The target is a bacterial addiction module antidote protein of the HigA family, the antitoxin half of a toxin-antitoxin pair. The site is a mostly helical patch that mixes hydrophobic, polar and charged side chains.

Target sequence: MKESQSITSGEILLEKFMKPHGLSQYALAKELAVSPMRISEIVRGKRAITADTALRLGIYFGTGPDYWLRIQSECDLRKARLQAGKKIAHKVKPRVVAA

Starting minibinder, 94 residues: MKESYKEALEALENPKIAAEVQEDAPDILKFMYEMGMSAEEAYDMIKEHYKIDKKQVKNVLKLLLVKGKEYAKKNGLEEEYKKKSKRVKEIISA

Predicted complex (target, then binder):
């Protein structure tokens, strides 16, 4: 697995929202009323987008909070599949229902 | 300069916080020297983020002064460093 193929929610925030609008991490943190360190950690992939952050991003970018939570969930699921997907599928079987 | 770095690093009481500061330093330095974060803002951010007392914030700032000199040289920010570091040193000495 190549680390560059596992896109984080922070990479989406940086590449799709911050860079196109010329927003630095520092400037975004000011607009969201959060520590610049929170934005730094999200962009670096060290921190998940939580509900609190999703609410702030949803207001500021006009997306609503659900957009950010869905992105985070999709990224988490993709990462889990890459790391353990085959192992999980081997160990866990669908519930058998009598026909 | 390496000796000053080691002294600042050893002055940090919590090894986990010392490691976190070293990992975070590139972004903190960018905030301070490229993005317009004041020395006072940096002090407050460090205190709140790491949940450390005034003495330990000053130790983090000492470490960042050393790293900041190298950062400024690599990025052509020597004048910005000279101006901002003067205020950082005042905060450390207060």
């Amino acid at each position: 697995m190549k680390e560059s193929q596992s896109i984080t929610s922070g990479e989406i925030l940086l590449e799709k929202f911050m860079k196109p609008h010329g927003l630095s991490q520092y400037a975004l943190a000011k607009e969201l009323a959060v520590s610049p360190m929170r934005i730094s950690e999200i962009v670096r992939g060290k921190r998940a987008i939580t509900a609190d952050t999703a609410l702030r991003l949803g207001i500021y970018f006009g997306t609503g909070p659900d957009y950010w939570l869905r992105i985070q969930s999709e990224c988490d699921l993709r990462k889990a599949r890459l790391q353990a997907g085959k192992k999980i599928a081997h160990k866990v079987k669908p519930r058998v229902v009598a026909a | 300069m390496k000796e000053s770095y080691k002294e600042a690093l050893e002055a940090l009481e919590n090894p986990k916080i010392a490691a976190e500061v070293q990992e975070d330093a590139p972004d903190i330095l960018k905030f301070m020297y490229e993005m317009g974060m004041s020395a006072e803002e940096a002090y407050d951010m460090i205190k709140e983020h790491y949940k450390i007392d005034k003495k330990q914030v000053k130790n983090v700032l000492k470490l960042l002064l050393v790293k900041g000199k190298e950062y400024a040289k690599k990025n052509g920010l020597e004048e910005e460093y000279k101006k901002k570091s003067k205020r950082v040193k005042e905060i450390i000495s207060a």

On the target, Y26, P36 and M37 offer surfaces to pack against, S24, Q25 and S40 are polar, and K30, E41, R44 and K46 carry charge. The binder meets them with helices 2 and 3 and the loop between. Both chains have a K30, an M37 and an E41, so target residues are marked as such, and changes always refer to the binder. Nothing here is measured in a lab: all structures and outcomes come from computation.

## Trial 1: V57T/K67A

Problem: What does V57T/K67A, in helix 4, do to the starting design?

Solution: The variant is predicted to bind better. Neither position touches the target consistently, before or after, so contacts do not explain the gain. Both changes carry forward into the best design so far.

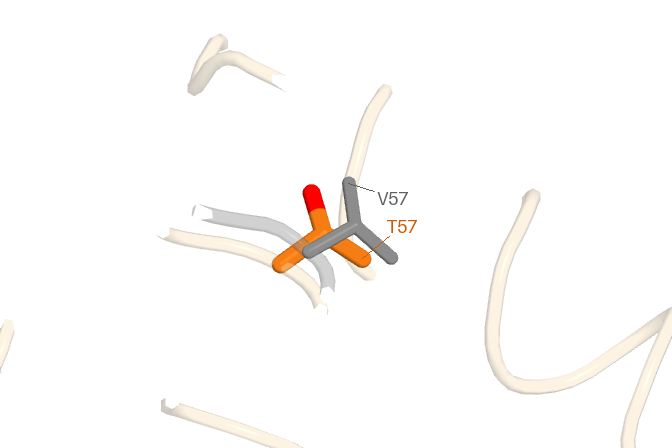
V57T, with the old side chain gray and the new one orange; target residues, blue in close-ups, are too distant to be drawn here. The close-ups each come from a single predicted structure, whose polar contacts are dashed; the text goes by what most predictions agree on, which may be fewer bonds.

## Trial 2: E23D/F31Y

Problem: How does E23D/F31Y, shortening an acid and adding a hydroxyl in helix 2, compare with the best design so far?

Solution: The modelled interface deteriorates. D23 keeps the salt bridge to target K46 and adds one to target R44, while Y31 gains hydrogen bonds to target Q25 and the backbone of target P36. Elsewhere, binder M35 leaves target S24, binder M37 leaves target P36, and binder E41 loses its hydrogen bond to target Y26. The new bonds may come at the expense of the surrounding fit.

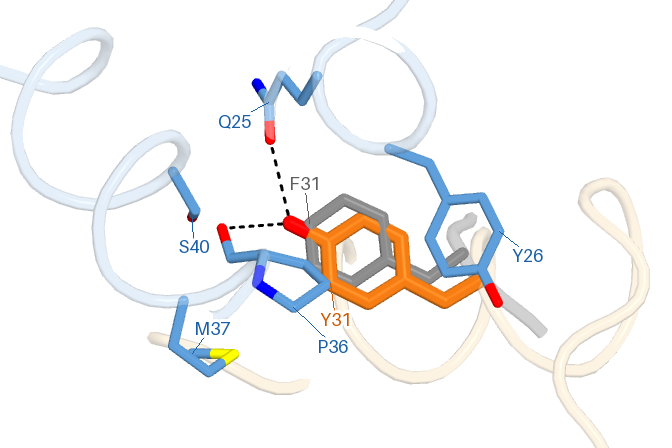
F31Y beside target Q25, Y26, P36, M37 and S40.

## Trial 3: F31D/M45F

Problem: What follows from F31D/M45F, which removes a ring from helix 2 and adds one to helix 3?

Solution: Predicted binding weakens sharply, and no reliable pose emerges. F31 had packed against target Q25, Y26, P36 and S40, and M45 against target P36 and M37. A charged aspartate is probably a poor cover for that surface, and a rigid ring may not fit where methionine did.

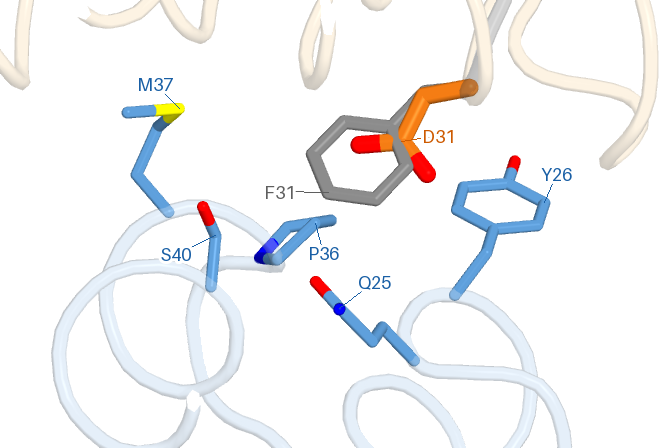
F31D laid onto the earlier design's pose, with target Q25, Y26, P36, M37 and S40.

## Trial 4: D24N/F31I

Problem: Can helix 2 take D24N/F31I?

Solution: This variant is predicted to bind far worse, with its placement left uncertain. Asparagine would remove D24's repulsion with target E41, but also its salt bridge to target R44. Isoleucine is hydrophobic, yet lacks the broad, flat face of F31.

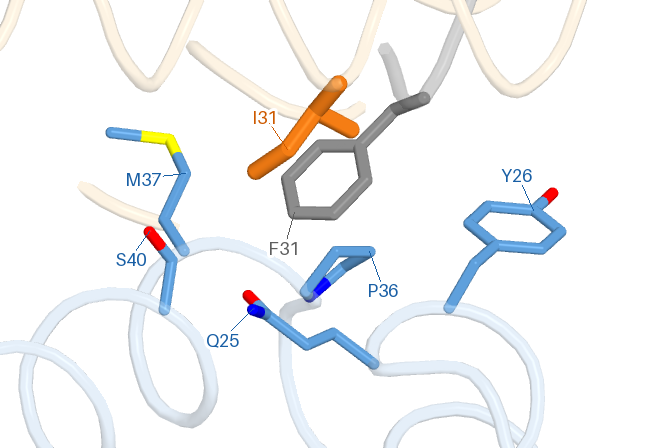
F31I near target Q25, Y26, P36, M37 and S40.

## Trial 5: D27S/F31Y

Problem: What about D27S/F31Y, one helical turn apart?

Solution: The modelled interface deteriorates badly and has no dependable pose. D27 had hydrogen-bonded to target S40 and formed a salt bridge with target R44, which short, neutral serine cannot replace. Y31 still allowed a pose in trial 2, so the loss of D27 is the likelier cause.

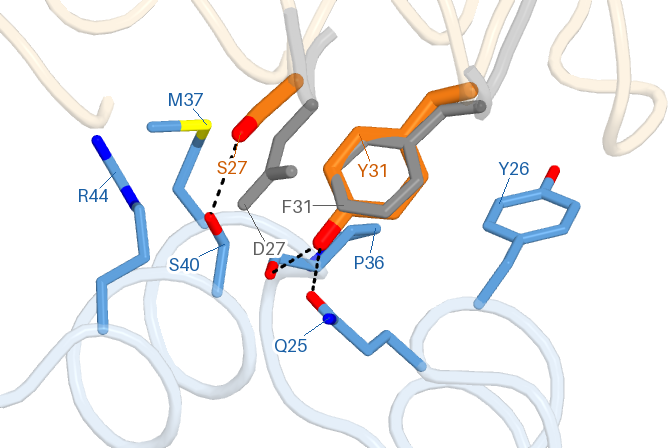
F31Y and D27S with target Q25, Y26, P36, M37, S40 and R44.

## Trial 6: D24Y/D27Q

Problem: What happens when D24Y/D27Q replaces two aspartates in helix 2?

Solution: The pair is predicted to weaken binding greatly, leaving no trustworthy pose. Both aspartates had formed salt bridges with target R44. Tyrosine and glutamine can make hydrogen bonds, but neither balances the arginine's charge.

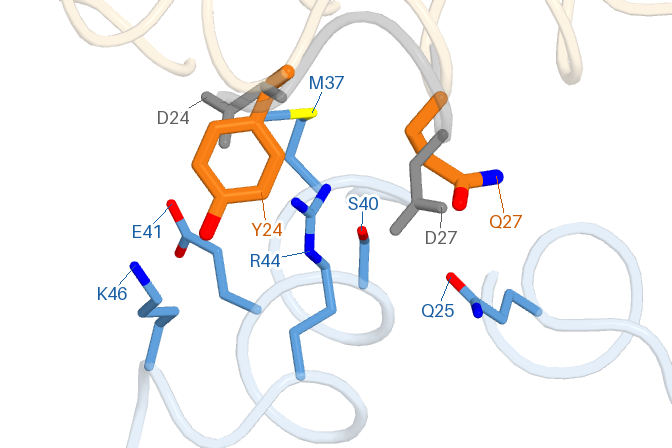
D24Y and D27Q with target Q25, M37, S40, E41, R44 and K46.

## Trial 7: I28F/M45L

Problem: How do the hydrophobic swaps I28F/M45L, in helices 2 and 3, fare?

Solution: The design is predicted to bind much worse and cannot be placed with confidence. I28 and M45 had both packed on target M37, with M45 also reaching target P36. The replacements are still hydrophobic, which suggests that shape matters at one or both positions.

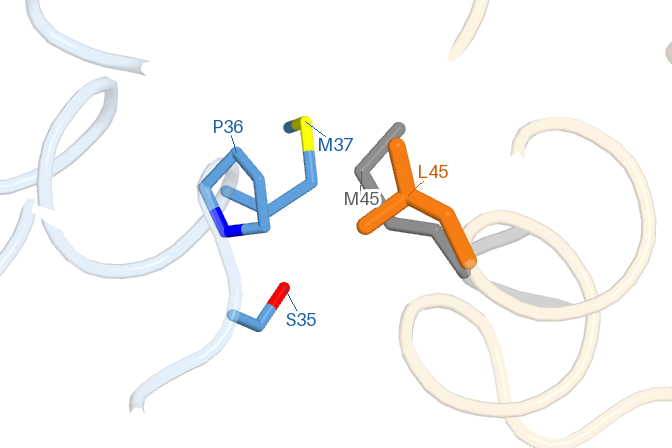
M45L laid onto the earlier design's pose, near target S35, P36 and M37.

## Trial 8: D24E/H49G

Problem: What comes of D24E/H49G, lengthening an acid in helix 2 and removing a side chain from helix 3?

Solution: Predicted binding is far worse, with no settled pose. D24 had bridged to target R44, while H49 packed on target M37 and hydrogen-bonded to target E41. Glycine can do neither of H49's jobs and tends to destabilize helices, though E24 may share the blame.

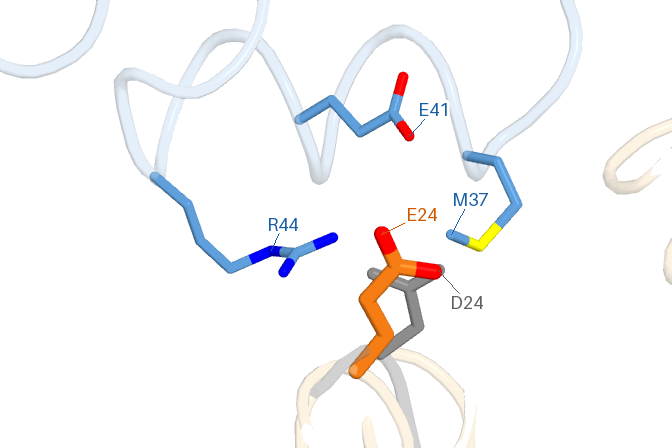
D24E laid onto the earlier design's pose, beside target M37, E41 and R44.

## Trial 9: F31I/H49N

Problem: Is there room for F31I/H49N, which removes a ring from each interface helix?

Solution: The modelled interface deteriorates severely, and the binder's position is unclear. Asparagine could in principle hydrogen-bond to target E41 as H49 did, but offers less surface to target M37. Isoleucine probably covers less of target Y26 and P36 than F31 did.

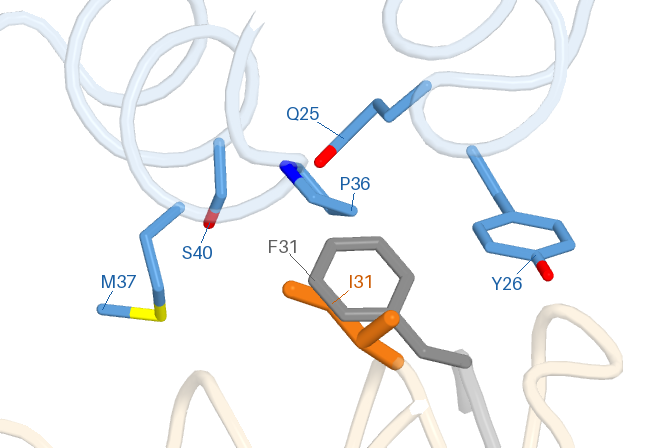
F31I among target Q25, Y26, P36, M37 and S40.

## Trial 10: I28L/G36I

Problem: What does I28L/G36I, in helix 2 and the following loop, do?

Solution: It is predicted to weaken binding by a wide margin, with no convincing pose. I28 had rested on target M37, and G36 only grazed target Y26. Leucine branches differently from isoleucine, and the loop may need a backbone shape that glycine adopts easily.

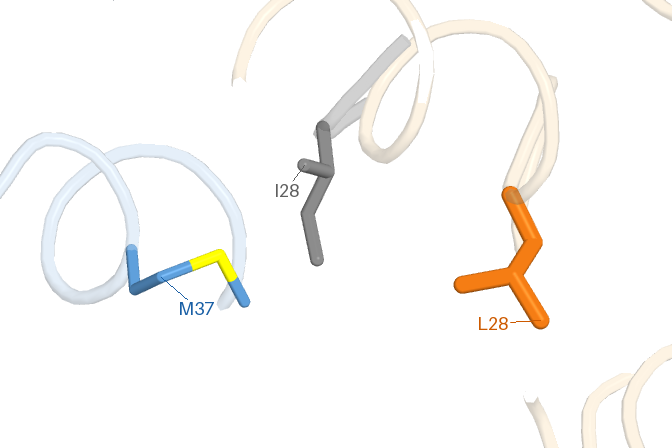
I28L laid onto the earlier design's pose, next to target M37.

## Trial 11: F31Y/E41Q

Problem: How does F31Y/E41Q, which also neutralizes an acid in helix 3, perform?

Solution: The variant is predicted to bind worse. Binder E41 had a salt bridge to target K30 and a hydrogen bond to target Y26, whereas Q41 merely brushes that tyrosine. Y31 makes the same hydrogen bonds as in trial 2, and binder M35 and M37 again lose target S24 and P36, respectively. The repeat suggests that the hydroxyl disturbs nearby packing.

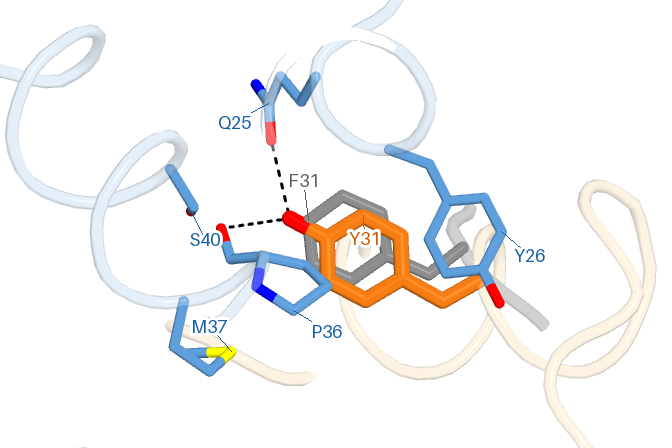
F31Y facing target Q25, Y26, P36, M37 and S40.

## Trial 12: D24Y/Y50R

Problem: What is the effect of D24Y/Y50R, spanning helices 2 and 3?

Solution: The modelled interface deteriorates greatly, and no credible pose remains. Y24 cannot keep the salt bridge to target R44. Y50 had only light contact with target M37, but arginine adds positive charge near that hydrophobic residue, so either change could be responsible.

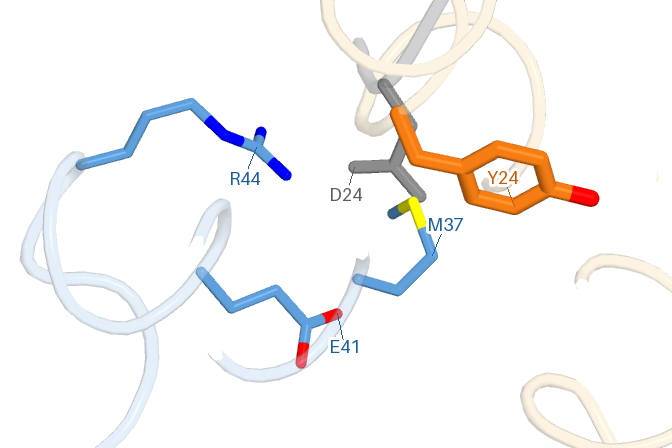
D24Y laid onto the earlier design's pose, with target M37, E41 and R44.

## Trial 13: S4N/M35D

Problem: Where does S4N/M35D, in helix 1 and at the end of helix 2, lead?

Solution: This design is predicted to bind far better. Position 4 has no lasting target contact either way. M35 had packed on target S24 and Y26, and D35 keeps only the tyrosine. An acid may suit this edge of the site better than a long hydrophobic chain, but the contacts do not explain the gain, and neither change is tested alone. Both carry forward into the best design so far.

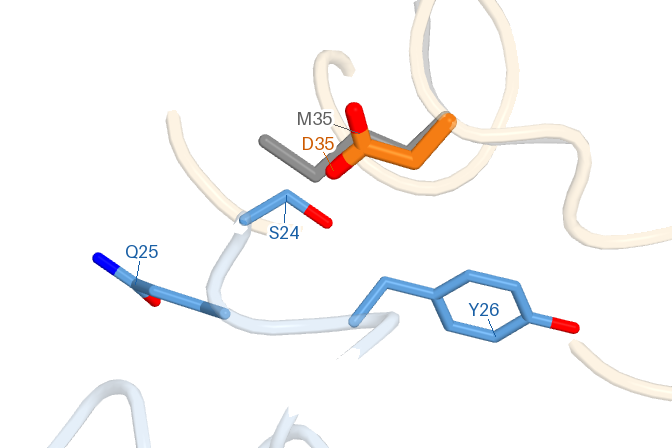
M35D beside target S24, Q25 and Y26.

## Trial 14: E23T/K30F

Problem: What happens when E23T/K30F removes two charges from helix 2?

Solution: Binding is predicted to weaken steeply. T23 hardly reaches target K46, where E23 had a salt bridge, and F30 finds no stable partner, where binder K30 had skimmed target S24. H49 also loses its hydrogen bond to target E41. New contacts from D27, F31 and D35 apparently fail to make up for these polar losses.

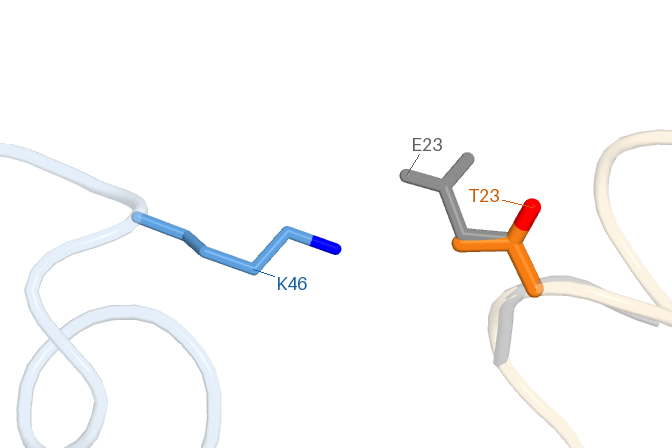
E23T and target K46, with the old binder laid onto the new pose.

## Trial 15: F31L/E41G

Problem: How do the smaller residues of F31L/E41G fare in helices 2 and 3?

Solution: The modelled interface deteriorates markedly. L31 still packs on target Y26 and P36 but loses target Q25. G41 gives up the glutamate's contacts with target Y26 and K30, and D27 comes away from target S40. D35 gains contacts with target S24 and Q25, which seem poor compensation.

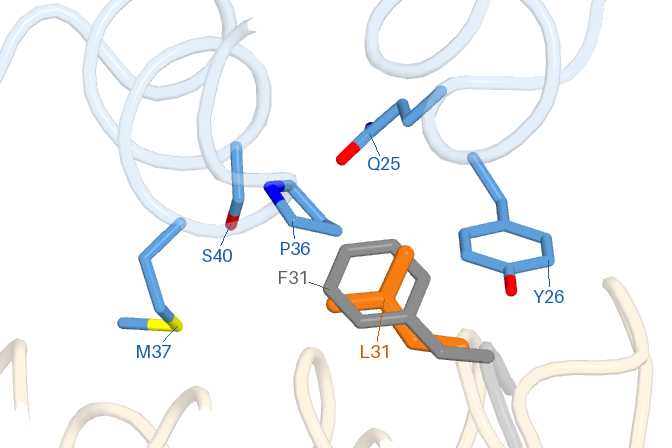
F31L with target Q25, Y26, P36, M37 and S40.

## Trial 16: G36W/M37W

Problem: Can the binder's loop hold the two tryptophans of G36W/M37W?

Solution: The variant is predicted to bind much worse and finds no well-defined pose. Binder M37 had lain against target Y26 and P36, with G36 just touching the tyrosine. Two large rings may crowd this contact or distort the loop.

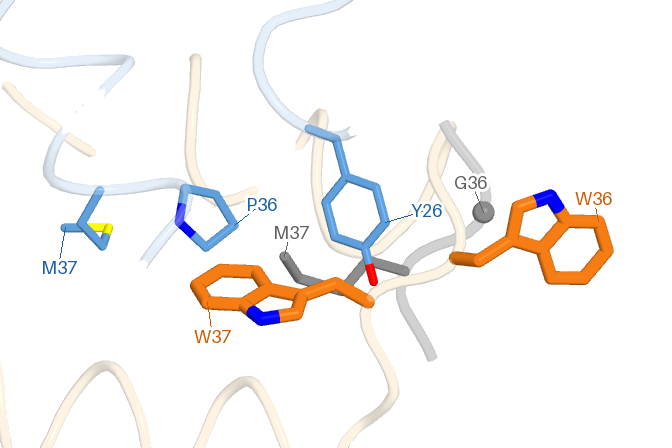
M37W and G36W near target Y26, P36 and M37.

## Trial 17: D35Y/G36V

Problem: What does D35Y/G36V do where helix 2 meets the loop?

Solution: It is predicted to weaken binding heavily. Y35 packs on target S24 as well as Y26, and V36 only grazes target Y26, as glycine did. The contacts do not account for the drop. Losing the acid, or stiffening the turn with valine, might.

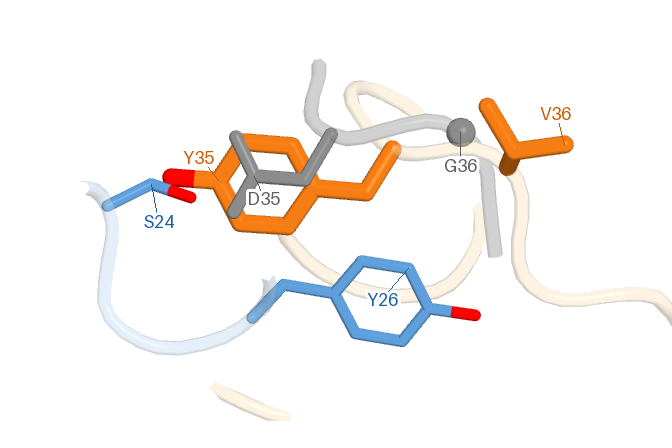
D35Y and G36V beside target S24 and Y26.

## Trial 18: D24E/E41A

Problem: How does D24E/E41A, lengthening one interface acid and removing another, compare?

Solution: The design is predicted to bind worse. E24 still packs on target M37 and stays near the like charge of target E41, but loses the salt bridge to target R44. A41 keeps none of the glutamate's contacts with target Y26 and K30. Both lost salt bridges plausibly contribute.

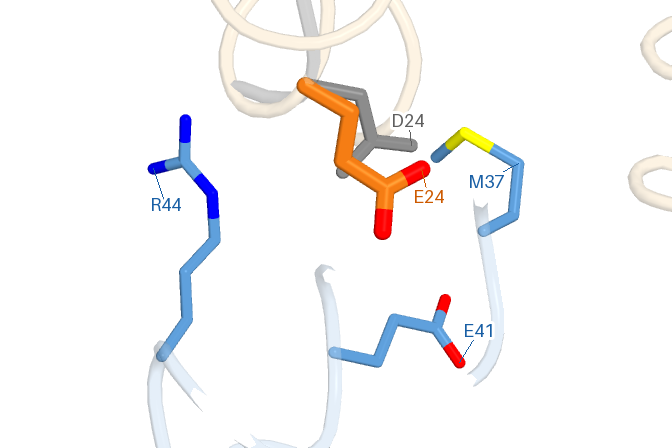
D24E with target M37, E41 and R44.

## What this target wants

The overall best design comes from trial 13 and carries S4N/M35D/V57T/K67A. It is predicted to bind far better than the start, and its interface is modelled with confidence.

Final sequence: MKENYKEALEALENPKIAAEVQEDAPDILKFMYEDGMSAEEAYDMIKEHYKIDKKQTKNVLKLLLVAGKEYAKKNGLEEEYKKKSKRVKEIISA

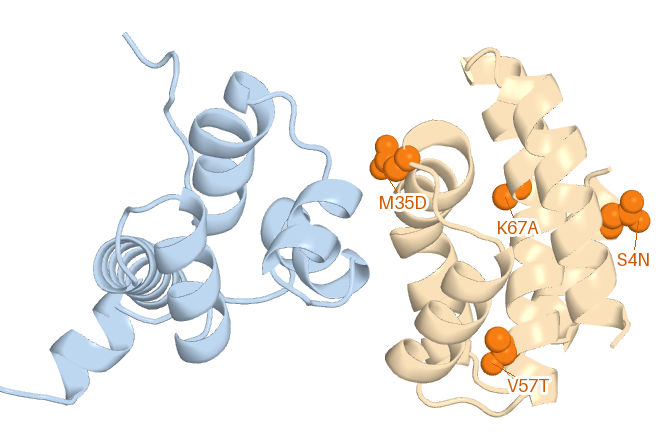
The final complex, with the target pale blue, the binder pale orange and side chains that differ from the start as orange spheres.

Every trial changes two positions, so preferences at single residues are inferences. The predictions favor a closely fitted hydrophobic center: binder F31 and M37 against target Y26 and P36, and binder I28, M45 and H49 around target M37. H49 also supplies a hydrogen bond to target E41.

Around that center, they favor acids facing the target's positive charges. Binder E23 pairs with target K46, the short D24 and D27 with target R44, and binder E41 with target K30. D27 and binder E41 also hydrogen-bond to target S40 and Y26, respectively. At the end of helix 2, the favored design has D35 followed by a flexible G36.

The predictions argue against neutralizing those acids, adding bulk to the loop, or reshaping the center, even with similar residues such as tyrosine or leucine for F31. Extra contacts alone are a poor guide, since several variants gain them and are still predicted to bind worse.